A nanobody against ribonucleoside-diphosphate reductase

The target is a ribonucleoside-diphosphate reductase from the Patescibacteria group, possibly a single domain of it: MQNPIELTRRRLPDERKGFIHRFQIEGGHKGYITVGIYEDGTPGELFIVMSKGGSTLSGLMDTIAVSVSMLLQHGVPLKLLVKKFANTRFEPFGQTSNLCIPEATSISDYIFRWLGMKFLSLEELTEIGVLTKCHQCEKVIVGENTSYTCIACLSH

The starting binder is a nanobody (VHH): EVQLQASGGGFVQPGGSLRLSCAASGYISDLFFVGWFRQAPGKEREFVSAIRENIGGDTYYADSVKGRFTISRDNSKNTVYLQMNSLRAEDTATYYCAPLLFLDVLVLREFAKYWGQGTQVTVSS

The site centres on a target helix carrying W114, M117, K118 and F119. Around it lie the helical residues L122 and I151, the strand residue F19, and loop residues L99, C100 and L131. The nanobody approaches with its three binding loops, CDR1 to CDR3, and with framework residues F47 and Y60. Numbering runs sequentially along each chain, not by an antibody scheme.

All structures and outcomes here are computed, so they forecast binding rather than measure it. Each round makes substitutions in the current lead, the best design so far, and compares the variant with it.

1. The first substitution is L108V in CDR3, where the leucine rests against target S147. The variant is less likely to bind, by the model, and has no reliable docking position. Valine is a carbon shorter and may fall short of the target in this arrangement of the loop. The starting design remains the lead.

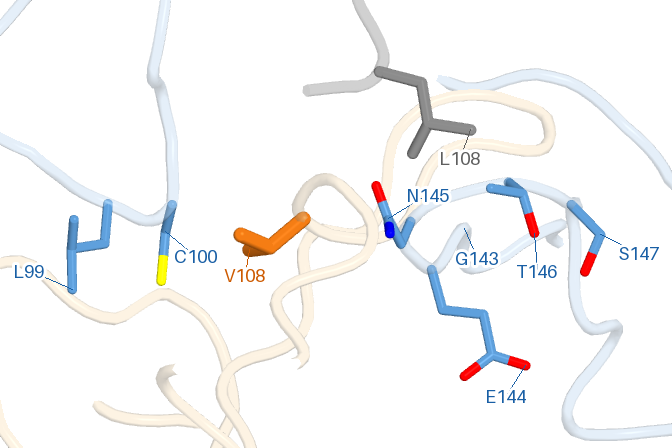
L108V, overlaid on the earlier pose near target T146 and S147, with the old side chain gray, the new one orange and target residues blue. Dashes in these pictures mark polar contacts in a single prediction; the description keeps to bonds found in a majority of the models.

2. This round combines R52T and N54E in CDR2 with F102Y in CDR3. R52 hydrogen-bonds to the backbone of target M117 and L120 and lies against target L122, N54 meets target K118, and F102 sits on target M117, L122 and L131. The variant underperforms badly in silico, and its placement is uncertain. Threonine probably cannot span arginine's distance, and tyrosine brings a hydroxyl to a nonpolar patch, but the effects cannot be separated.

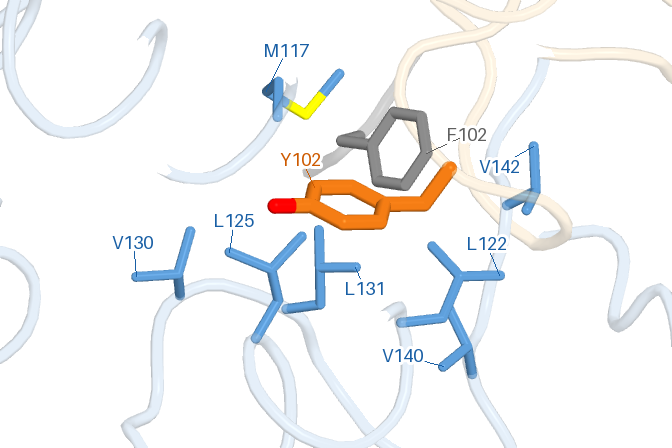
F102Y, overlaid on the earlier pose, with target M117, L122 and L131.

3. I55S alters a CDR2 residue whose side chain lies on target F19 and F119 and whose backbone hydrogen-bonds to that of target K118. The result is a poorer predicted binder, which the model cannot place with confidence. Small, polar serine likely leaves uncovered the aromatic surface that isoleucine fits.

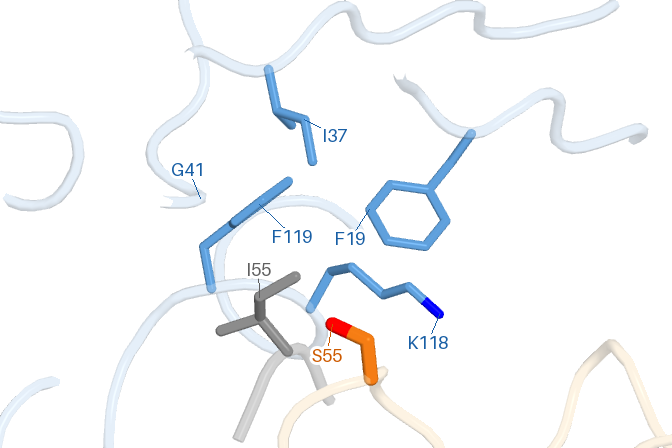
I55S, overlaid on the earlier pose, with target F19, K118 and F119.

4. L106D puts a negative charge at a CDR3 position with no consistent target contact. In silico, the variant underperforms the current lead. No dependable pose emerges, and the known contacts do not explain the loss.

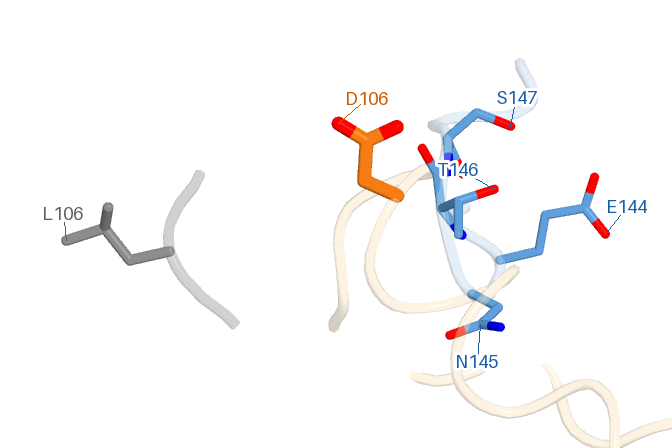
L106D, overlaid on the earlier pose, with target residues E144 to S147.

5. In CDR1, D30V replaces an aspartate that only grazes target N98. By the model, binding becomes less likely, and the docking is unresolved. So light a contact explains little, though an exposed loop position may be better served by a polar side chain.

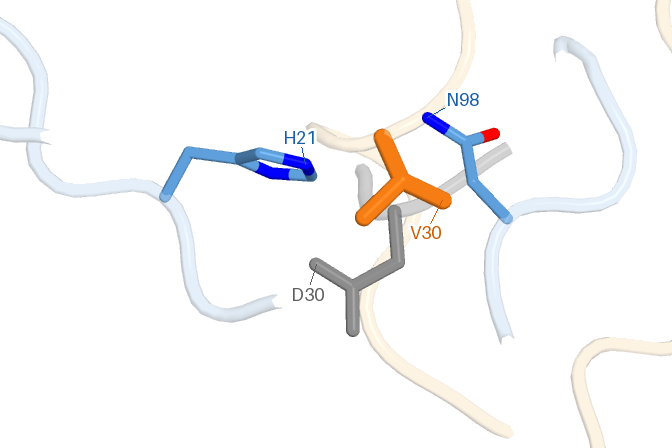
D30V with target H21 and N98.

6. The substitutions L100I, F102I and F111Y all fall in CDR3. L100 brushes target V142 and I151, F102 covers target M117, L122 and L131, and F111 has no regular partner. Predicted binding is about the same, so the lead is unchanged. Binder I100 settles on target V142, I102 keeps target M117 and L131, and Y111 skims target E144, while L108 leaves target S147. Gains and losses may cancel, and an aromatic ring at 102 appears dispensable in this combination.

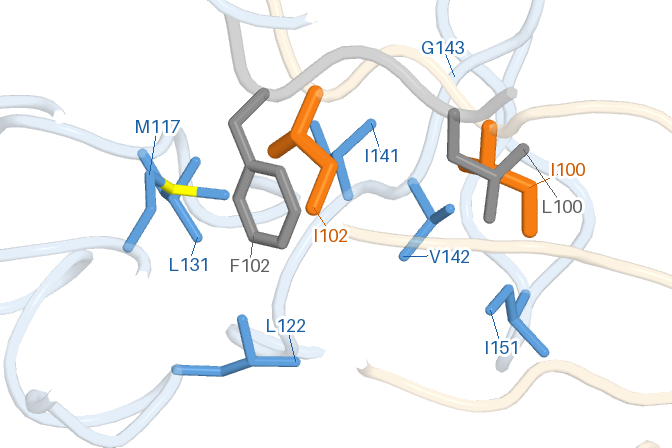
F102I and L100I with target M117, L122, L131, V142 and I151.

7. F32Y in CDR1 comes with R109P and Y114F in CDR3. F32 nestles against target C100, W114 and M117, R109 makes no lasting contact, and binder Y114 just reaches target L99. This variant is far less likely to bind, by the model, and yields no trustworthy pose. A hydroxyl at 32 may be hard to bury, or proline may distort CDR3; neither change is tested alone.

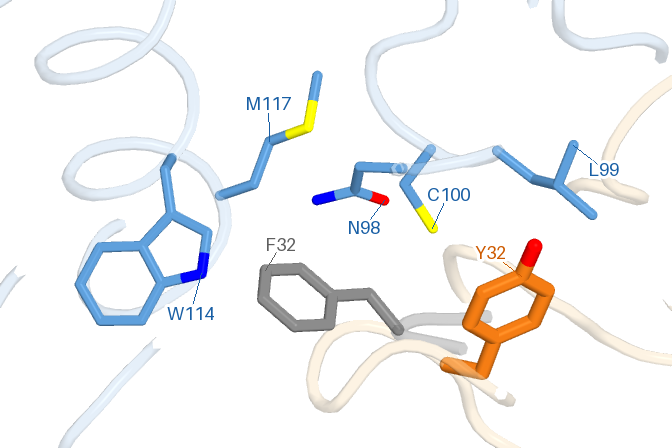
F32Y with target C100, W114 and M117.

8. R52K exchanges one positive side chain for another at the CDR2 position that hydrogen-bonds to the backbone of target M117 and L120 and leans on target L122. The lysine variant is a poorer predicted binder, with no settled position on the target. Charge alone seems insufficient: arginine's longer reach and flat guanidinium group are probably better at bridging backbone carbonyls.

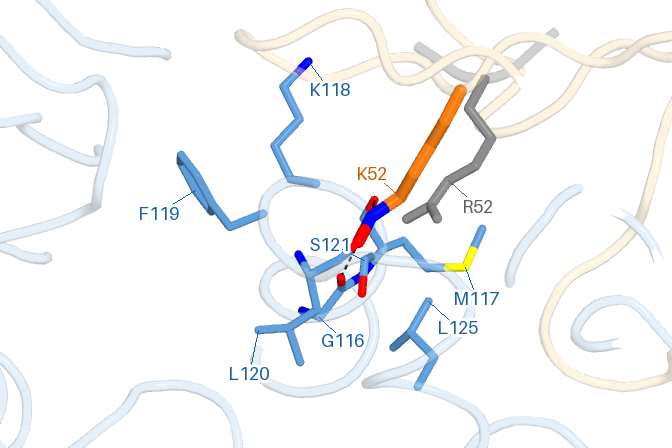
R52K with the target stretch from M117 to S121.

9. F111K swaps a ring for a charged chain at a CDR3 position without a stable target partner. The variant performs on a par with the current lead in silico and is not kept. The lysine finds no partner either, the pose moves, and binder L108 loses target S147. Position 111 seems to contribute little at this stage.

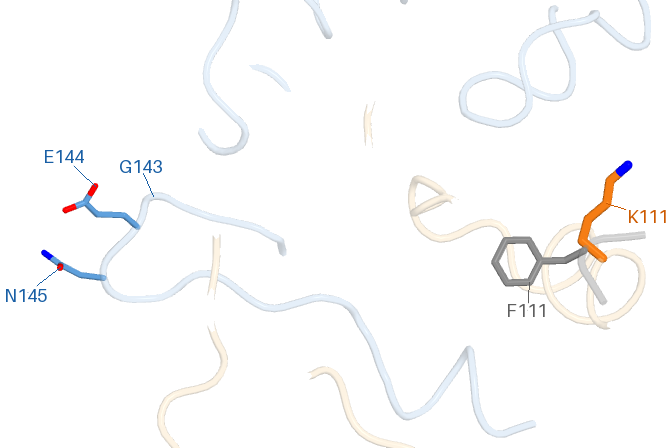
F111K with target G143, E144 and N145.

10. G56R in CDR2 is joined by F102P and L108V in CDR3. G56 has no steady contact, F102 lies on target M117, L122 and L131, and L108 on target S147. The variant is more likely to bind, by the model, and becomes the current lead. In a shifted pose, R56 brushes target F119, L120 and S121, binder P102 fits against target C100, M117 and Y148, and V108 grazes target L154. Proline may restrain CDR3 while arginine extends CDR2's reach, but neither can be credited separately. L108V, unfavorable alone in round 1, is either offset or better suited to this setting.

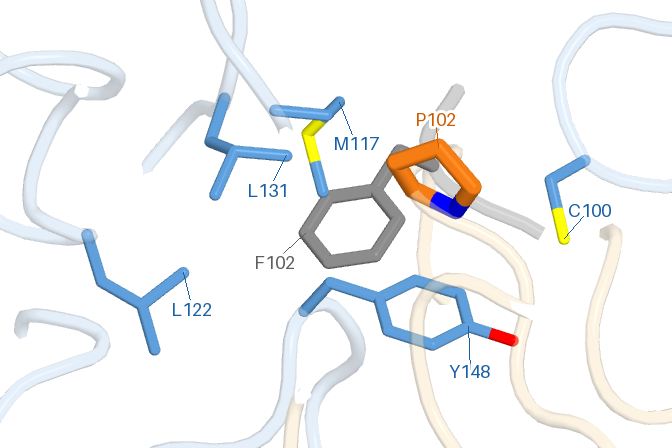
F102P with target C100, M117, L122, L131 and Y148.

11. This round makes S29N and L31Q in CDR1 and Y114D in CDR3. S29 lightly touches target K118, L31 skims target L99 and C100, and binder Y114 rests on target L99. A much poorer predicted binder results. The pose changes: N29 grazes target N98 and C100, while Q31 meets target C100, W114 and M117 and hydrogen-bonds to the W114 backbone. D30 gains a salt bridge to target K118, and N54 a hydrogen bond to the backbone of target M117. However, D114 has no steady partner, and F32 loses target I101, W114 and M117. The new polar bonds apparently cannot repay the displacement of that phenylalanine.

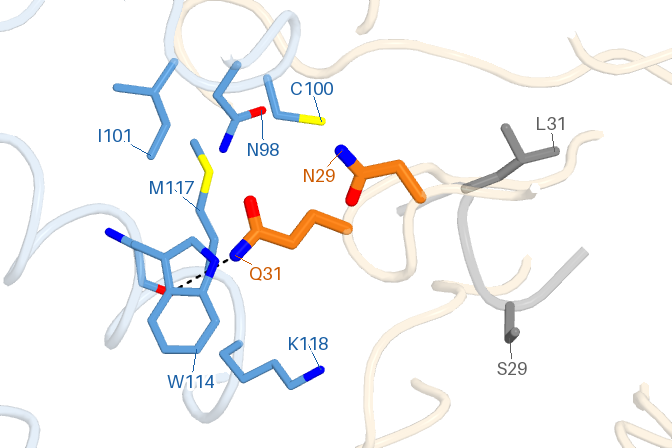
L31Q and S29N, with the old binder laid onto the new pose, beside target N98, C100, W114 and M117.

12. N54W in CDR2 accompanies P102L and R109Q in CDR3. N54 lies against target K118, binder P102 against target C100, M117 and Y148, and R109 has no consistent contact. The variant underperforms in silico by a wide margin and cannot be docked reliably. Tryptophan may crowd the CDR2 contact, or losing proline may loosen CDR3, though the cause is not isolated.

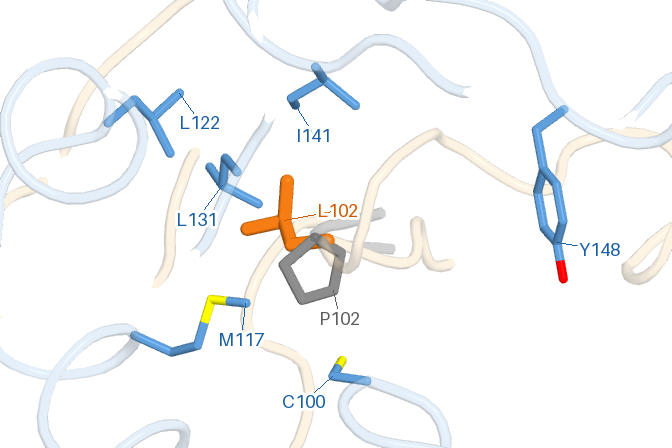
P102L with target C100, M117, L131 and Y148.

13. D104K reverses the charge at a CDR3 position that has no regular target contact. The variant is a better predicted binder and takes over as the current lead. The pose adjusts, and K104 lightly touches target R113, V130, L131 and T132. No salt bridge appears, and target R113 is itself positive, so simple charge pairing is not the explanation. Lysine's longer hydrocarbon stem, or the removal of aspartate, may let the loop sit more comfortably.

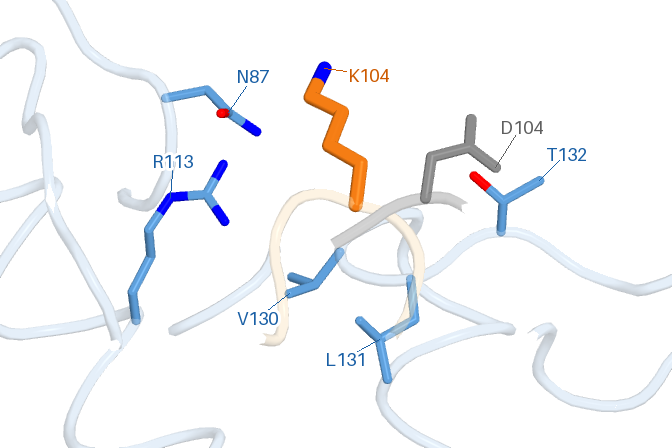
D104K, with the old binder laid onto the new pose, beside target R113, V130, L131 and T132.

14. L101H changes the CDR3 leucine that lies on target L99 and C100. By the model, this variant is much less likely to bind. Yet the histidine hydrogen-bonds to the backbone of both residues and contacts target C100 and P102, while F33 gains target I151 and R52 gains target L122. The added contacts do not account for the outcome. Perhaps leucine's nonpolar fit is worth more than bonds made by a polar ring that must shed water to form them.

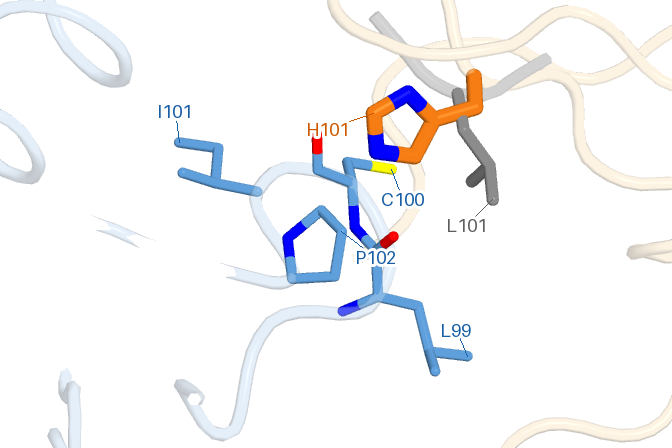
L101H with the target loop from L99 to P102.

15. I55L moves a side-chain branch in CDR2, where the isoleucine touches target F19, G41 and F119 and forms a backbone hydrogen bond with target K118. The variant underperforms in silico. Leucine keeps target F19 and G41 but loses F119 and the backbone bond. Its neighbor N54 leaves target K118, R56 loses a hydrogen bond to the backbone of target F119, and V105 leaves target Y148. Taken with round 3, this suggests that isoleucine's shape matters as well as its nonpolar character.

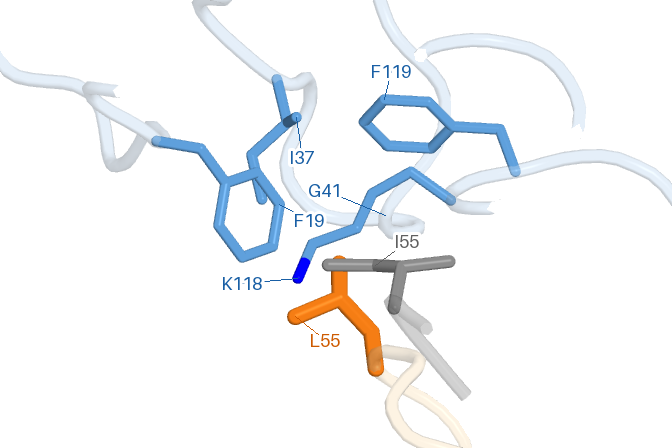
I55L with target F19, G41, K118 and F119.

16. V107S places a small polar residue in CDR3, where valine packs against target Y148. The variant outperforms the current lead in silico and replaces it. Serine makes no steady contact, and V105 also leaves target Y148. In the altered pose, however, L31 gains target C100, F33 gains target M117, and K104 gains target P102. The benefit is probably indirect: releasing this part of CDR3 may let CDR1 seat more closely.

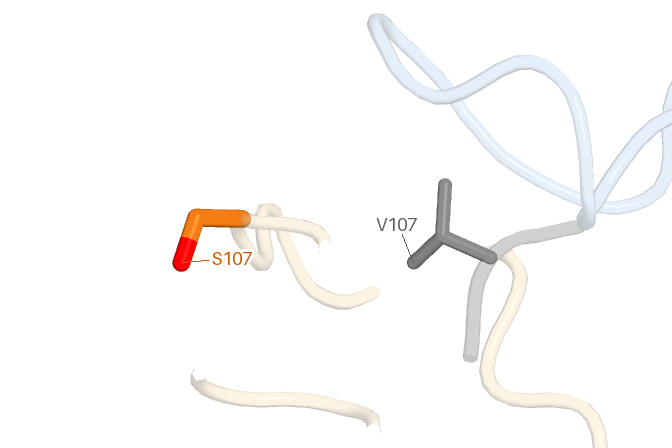
V107S, with the old binder laid onto the new pose and no target residue near enough to draw.

17. F33T in CDR1 is combined with L101M and Y114F in CDR3. F33 spans target M117, L122 and V142, L101 lies on target L99 and C100, and binder Y114 on target L99. The variant is a far poorer predicted binder. The pose moves, T33 and F114 have no stable partners, and M101 retains only target L99. L31 loses target C100, although R52 picks up target L122. Thinner nonpolar packing is the likely cause, but no single substitution can be blamed.

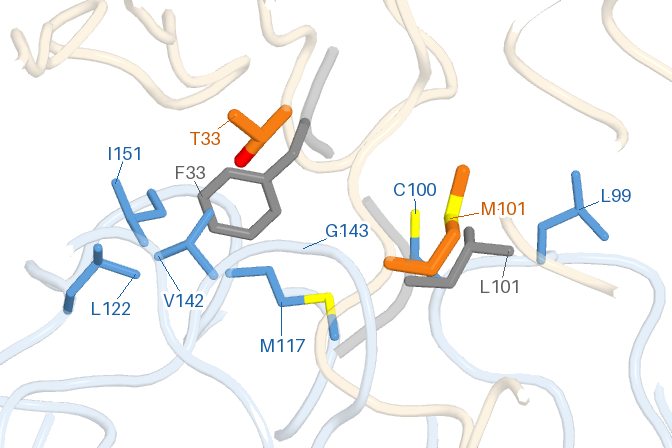
L101M and F33T with target L99, C100, M117, L122 and V142.

The best design overall is the lead from round 16, which carries G56R, F102P, D104K, V107S and L108V. It has a confidently modelled interface and is a far better predicted binder than the start.

Its sequence is: EVQLQASGGGFVQPGGSLRLSCAASGYISDLFFVGWFRQAPGKEREFVSAIRENIRGDTYYADSVKGRFTISRDNSKNTVYLQMNSLRAEDTATYYCAPLLPLKVLSVREFAKYWGQGTQVTVSS

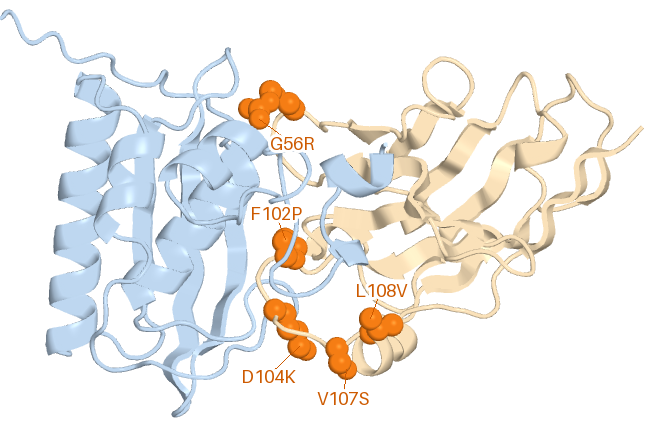
The whole final complex, with the target pale blue, the binder pale orange and the side chains that differ from the start as orange spheres.

The predictions favor a binder that covers this target's nonpolar surface and hydrogen-bonds to the backbone from target M117 to L120. In CDR2, single substitutions support arginine at 52 and isoleucine at 55, the latter against target F19 and F119; even lysine and leucine are poorer stand-ins. Beside them, E53 forms a salt bridge with target K118, and R56 bonds to the backbone of target F119. In CDR1, F32 covers target C100, I101, W114 and M117, and F33 covers target M117, L122 and V142. These rings appear worth keeping, though they are only ever changed alongside other residues. Framework F37, F47 and Y60 extend the packing to target L154, I151 and L122, respectively.

In CDR3, the model favors leucine at 101 against target L99 and C100, lysine over aspartate at 104, and serine over valine at 107. Proline at 102 is supported only as part of a combination. The predictions argue against shortening or reshaping the CDR2 anchors, trading nonpolar packing for extra hydrogen bonds, and assuming that lightly engaged residues such as D30 and L106 can be changed freely.